The starting design is an antibody Fv that sits against a largely hydrophobic patch on an SCP2 sterol-binding domain-containing protein from Bacillales. Every structure and binding outcome described here is computed rather than measured.

Target sequence: MSVREEFQNLIEKVKANPEHIDGMECVYQFDVSGEDEGTYVIELSEGNITYNEGEVDNPSCTIQLSSKNLIKLMHGNLNATTAFMMGKLKVKGNLSLAMKLEATLKKYQ

Starting design: VH: EVQLVESGAEVKKPGSSVKVSCKASGDTSDVYIYSWVRQAPGQGLEWMGGILVFNDTTNYAQKFQGRVTITADESTSTAYMELSSLRSEDTAVYYCARLEFHSVEDFSHPNITEVWGQGTTVTVSS VL: QSALTQPASVSGSLGQSVTISCTGSSSNSIRGKVVSWYQQHPGKAPNLMIYDTNRSSGVSNRFSGSKSGNTASLTISGLQAEDEADYYCSSLRPALDYVFGGGTKLTVL

HC and LC mark the antibody's heavy and light chains, each numbered sequentially. HC Ile33, HC Phe101 and LC Leu92 gather around target Met85, while HC Phe101 and HC Pro110 meet target Phe84. HC Val31 and HC Phe54 cover the helical surface around target Met99. Along a target strand, HC Val104 forms a backbone hydrogen bond with target Val91, and HC Phe107 lies across the surrounding residues. Each mutant is made from, and compared with, the best design so far, called the baseline.

Do you expect HC p.Asn55Phe with HC p.Val104Ser to hold the target more firmly than the starting design does? Yes, the predicted hold is firmer. HC Asn55 has no steady contact, whereas phenylalanine offers a nonpolar ring to target Met99. Serine at HC 104 keeps the backbone bond to target Val91. Elsewhere, HC Ser103 gains contact with target Val91, and HC Ile112 with target Phe84. Neither replacement can be credited alone, and both enter the baseline.

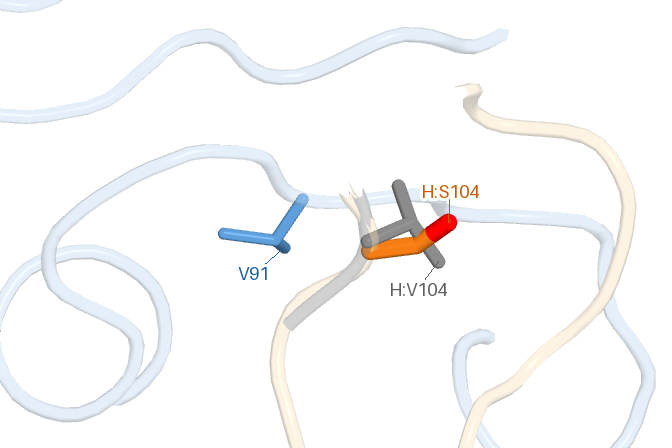
HC p.Val104Ser beside target Val91, with the old side chain gray, the new one orange and the target blue. The close-ups each come from a single predicted structure, whose polar contacts are dashed; the text goes by what most predictions agree on, which may be fewer bonds.

Is the mutant carrying HC p.Leu99Phe and HC p.Ser108Trp predicted to be a stronger binder or a weaker one? A far weaker one. Phenylalanine rests against target Met85, which leucine only grazes. Tryptophan trades serine's backbone bond to target Lys90 for packing against target Phe84, Val91 and Leu95 and bonds to target Val91 and Gly93. However, HC Ser103 loses target Val91 and Gly93, and HC Phe54 loses target Ser96. The added bulk may displace useful contacts, and the baseline stands.

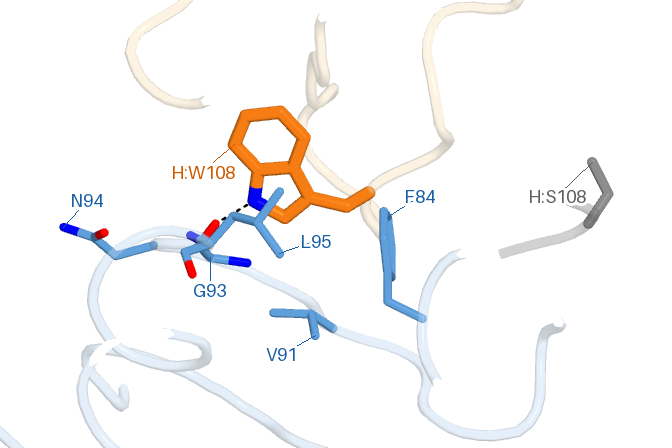
HC p.Ser108Trp with target Phe84, Val91, Gly93, Asn94 and Leu95, the old binder overlaid on the new pose.

Would you estimate that HC p.Leu99Thr improves, impairs or maintains binding? It is predicted to impair it. The smaller, more polar threonine gives up leucine's light touch on target Met85. Although HC Asp30 gains target Ser96, HC Phe101 loses target Thr81, HC Ser104 loses its bond to target Val91, and HC Ile112 leaves target Phe84. Leucine, which stays, may help support the shape of CDR-H3, the third heavy-chain binding loop.

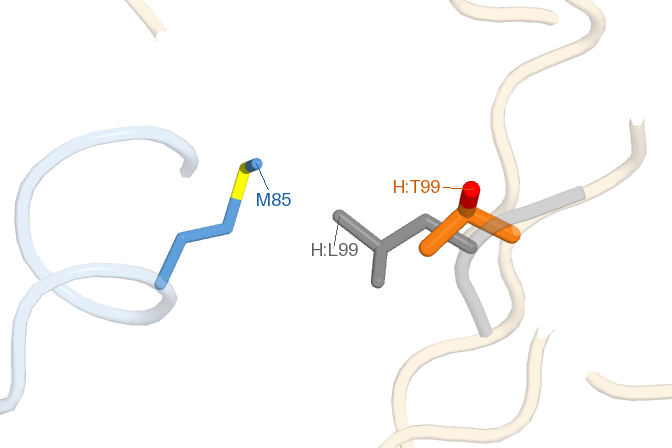
HC p.Leu99Thr beside target Met85.

The claim is that HC p.Val31Asn with HC p.Phe107Trp makes a better predicted binder. Agree or disagree? Disagree; it fares far worse. In the baseline, HC Val31 meets target Leu95 and Met99, and HC Phe107 spans target Thr62, Gln64 and Lys90 through Lys92. The mutant cannot be placed reliably, so its contacts are unknown. A polar amide on a nonpolar patch or an oversized ring could be responsible, and neither is kept.

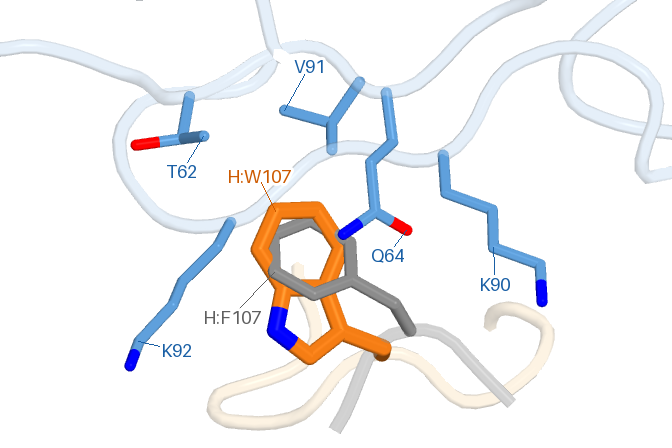
HC p.Phe107Trp with target Thr62, Gln64, Lys90, Val91 and Lys92.

In your view, do HC p.Phe55Lys and HC p.Ser108Leu leave the target more firmly bound? No, the modelled binding is less firm. Lysine swaps packing on target Met99 for a salt bridge with target Glu102. Leucine lacks serine's backbone bond to target Lys90 and only brushes the strand, while HC Ser103 gains a bond to target Leu95 but leaves target Val91. A salt bridge may not repay the lost packing, since charged groups must shed water to pair. The baseline is unchanged.

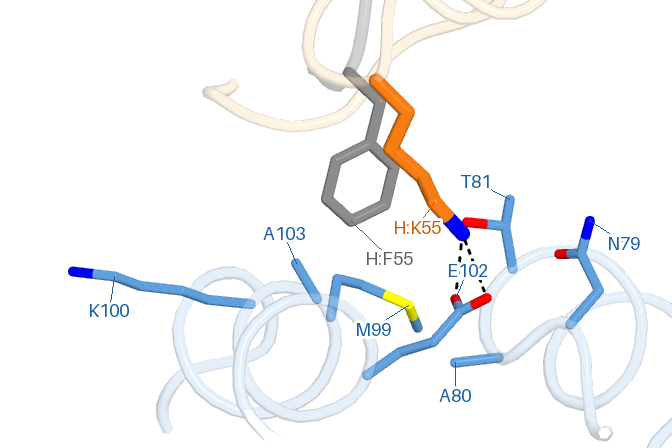
HC p.Phe55Lys with target residues including Thr81, Met99, Lys100 and Glu102.

Which better describes HC p.Leu99Tyr with HC p.Ser108Trp, stronger or weaker than the baseline? Weaker, by prediction. Tyrosine loses even the glancing contact with target Met85. Tryptophan again reaches target Phe84, Val91 and Leu95 and bonds to the target Val91 backbone, while HC Ser103 and HC Ser104 lose their bonds to target Gly93 and Val91, respectively. The recurrence suggests that tryptophan competes with its own loop for this surface. Both replacements are dropped.

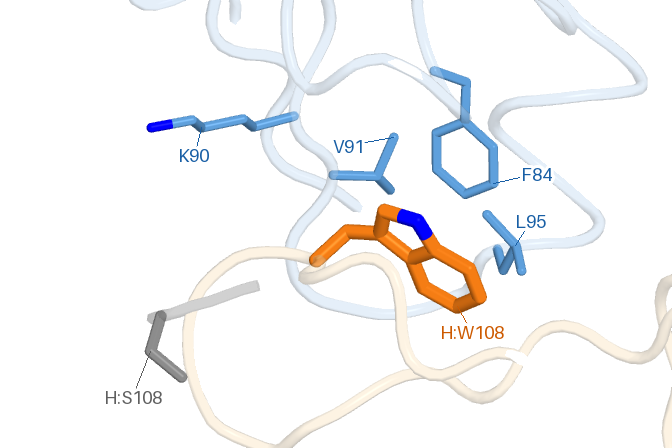
HC p.Ser108Trp with target Phe84, Lys90, Val91 and Leu95, the old binder overlaid on the new pose.

Does HC p.Phe101Gln with HC p.Asn111Asp improve, impair or maintain binding? It severely impairs predicted binding. The baseline's HC Phe101 touches target Thr81, Phe84 and Met85, and HC Asn111 just reaches target Phe84. No dependable pose emerges for the mutant. Bringing polarity and charge to this greasy patch is plausibly costly, though the two effects cannot be separated, and the baseline holds.

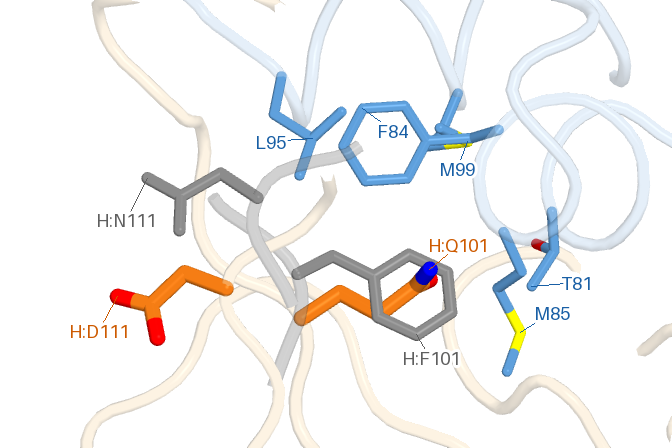
HC p.Phe101Gln and HC p.Asn111Asp with target Thr81, Phe84, Met85, Leu95 and Met99.

Suppose someone claims that HC p.Pro110Trp binds better than the baseline. Do you agree? Disagree; it is computed to bind worse. Proline fits against target Phe84 and Gly87, whereas tryptophan merely skims target Met85. New hydrogen bonds appear elsewhere, but HC Val31, HC Phe54 and HC Ser103 lose packing on target Leu95, Ser96 and Val91, respectively. Proline's compact, rigid ring probably suits this spot, and it is retained.

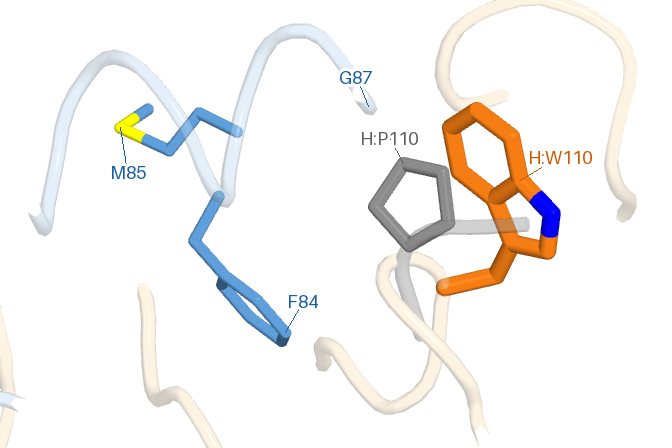
HC p.Pro110Trp with target Phe84, Met85 and Gly87.

What do you think of HC p.Val31Thr, HC p.Ser104Phe and LC p.Val34Arg together: is the target held more firmly? No, far less firmly in the prediction. The original residues pack against target Leu95 and Met99, bond to target Val91, and touch target Met86, respectively. The mutant's placement is too uncertain for contacts to explain the result, though both valines give way to more polar residues at nonpolar sites. None of these replacements is carried forward.

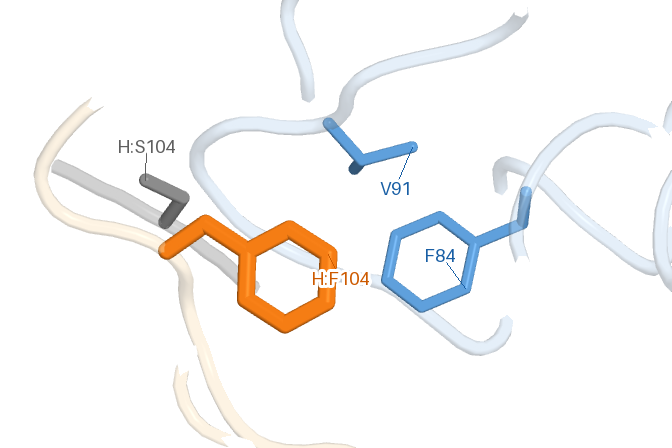
HC p.Ser104Phe with target Phe84 and Val91, the mutant overlaid on the earlier design's pose.

Is HC p.Phe101Leu a stronger predicted binder than the baseline, or a weaker one? A far stronger one. Leucine keeps target Phe84 and Met85 but gives up target Thr81. LC Pro94 gains a backbone bond to target Thr82, while HC Ile112 leaves target Phe84. These contacts hardly explain so large a gain. A smaller side chain that remains nonpolar, unlike the earlier glutamine, may let the surfaces settle together more comfortably. This mutant becomes the baseline.

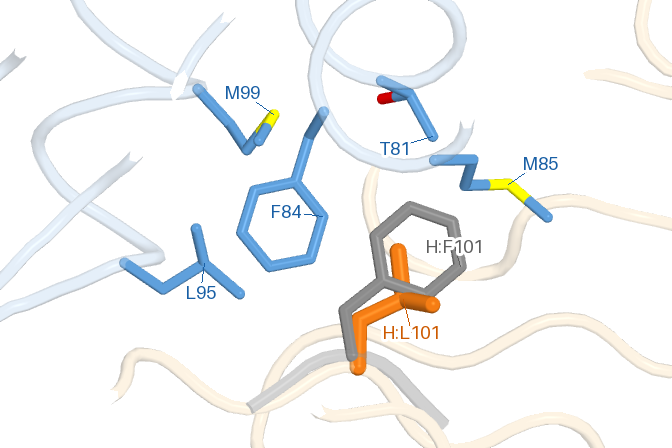
HC p.Phe101Leu with target Thr81, Phe84, Met85, Leu95 and Met99.

What is your estimate for LC p.Leu92Met, LC p.Arg93Ile and LC p.Pro94Asp together: improved, impaired or maintained binding? Predicted binding improves. Methionine preserves the contact with target Met85, and isoleucine loses arginine's faint touch on target Met86. Aspartate rests against target Thr82, whose hydrogen bond passes from LC Pro94 to the backbone of LC Ala95. That alanine also meets target Thr81 as LC Leu96 withdraws. The loop seems to reseat as a unit, and all three replacements join the baseline.

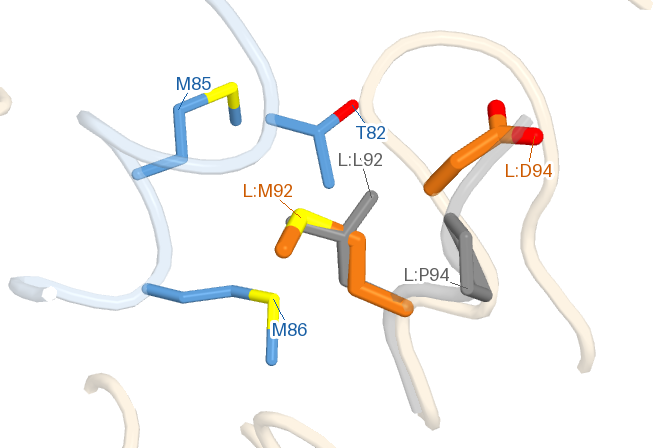
LC p.Leu92Met and LC p.Pro94Asp with target Thr82, Met85 and Met86.

Would you agree that HC p.Val31Met with HC p.Leu99Met makes a better binder? Disagree; the predictions are about equal. Methionine at HC 31 covers target Leu95 and Met99 as valine does. At HC 99 it makes fuller contact with target Met85 than leucine, but HC Phe54 loses target Met99. These flexible, nonpolar side chains seem tolerated without net benefit, so the baseline remains.

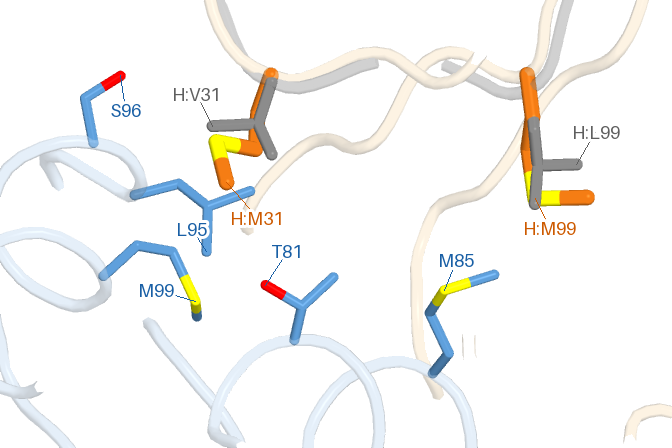
HC p.Val31Met and HC p.Leu99Met with target Thr81, Met85, Leu95, Ser96 and Met99.

Do you expect a firmer hold on the target from HC p.Val31Leu with HC p.Pro110Ala? No, the computed hold is weaker. Leucine retains valine's contacts with target Leu95 and Met99, but alanine loses proline's with target Phe84 and Gly87. HC Asp30 also loses a hydrogen bond to target Ser96, and HC Phe54 leaves target Met99. Losing proline is a plausible cause, given the tryptophan result there, but leucine may contribute. Neither is adopted.

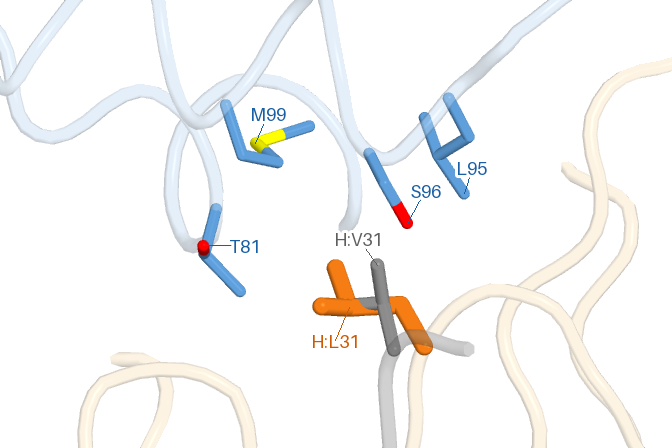
HC p.Val31Leu with target Thr81, Leu95, Ser96 and Met99.

Does LC p.Asn28Asp give a stronger binder or a weaker one? Neither; it is predicted to bind about equally. Neither the amide nor the acid makes steady contact with the target. HC Phe107 gains a backbone bond to target Lys90 and LC Met92 reaches target Met86, but with no evident benefit, so the baseline keeps asparagine.

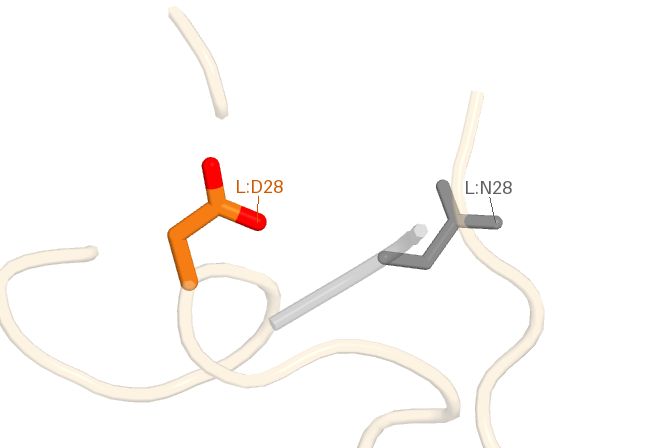
LC p.Asn28Asp, the old binder overlaid on the new pose, with no target residue near enough to draw.

Is HC p.Ile112Met likely to improve, impair or maintain binding? It is expected to maintain it. Both side chains lie against target Met85, and no other contacts change. Similarly sized nonpolar residues apparently do the same job here, and isoleucine stays.

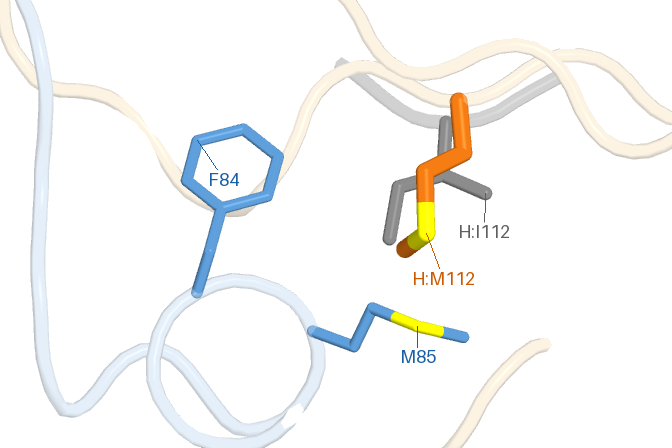
HC p.Ile112Met with target Phe84 and Met85.

The best design overall carries HC p.Asn55Phe, HC p.Phe101Leu and HC p.Val104Ser, together with LC p.Leu92Met, LC p.Arg93Ile and LC p.Pro94Asp. It is predicted to bind far better than the starting design, and its interface is modelled with confidence.

Its sequence: VH: EVQLVESGAEVKKPGSSVKVSCKASGDTSDVYIYSWVRQAPGQGLEWMGGILVFFDTTNYAQKFQGRVTITADESTSTAYMELSSLRSEDTAVYYCARLELHSSEDFSHPNITEVWGQGTTVTVSS VL: QSALTQPASVSGSLGQSVTISCTGSSSNSIRGKVVSWYQQHPGKAPNLMIYDTNRSSGVSNRFSGSKSGNTASLTISGLQAEDEADYYCSSMIDALDYVFGGGTKLTVL

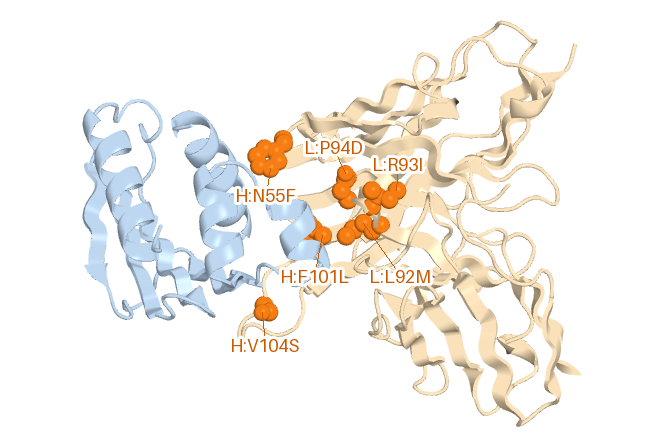
The whole final complex, with the target pale blue, the binder pale orange and side chains that differ from the start as orange spheres.

The predictions favor moderately sized nonpolar side chains around target Phe84 and Met85. Leucine at HC 101 has the clearest support, followed by proline at HC 110, while leucine or methionine serves at HC 99 and isoleucine or methionine at HC 112. HC Ile33 and LC Met92 complete the packing around target Met85, and LC Asp94 and LC Ala95 engage target Thr82. Over target Leu95 and Met99, the favored designs place a nonpolar residue at HC 31 and phenylalanines at HC 54 and HC 55. Along the strand around target Val91, they keep small serines at HC 103, HC 104 and HC 108, leaving room for bonds to the target backbone, with HC Phe107 lying alongside.

The predictions disfavor threonine at HC 99 and tryptophan at HC 110. On the weaker evidence of combined replacements, they also discourage added bulk at HC 104, HC 107 and HC 108, and polar or charged residues at HC 31, HC 55, HC 101 and LC 34. A large side chain that gains contacts by displacing its neighbors' is, in these models, a poor trade.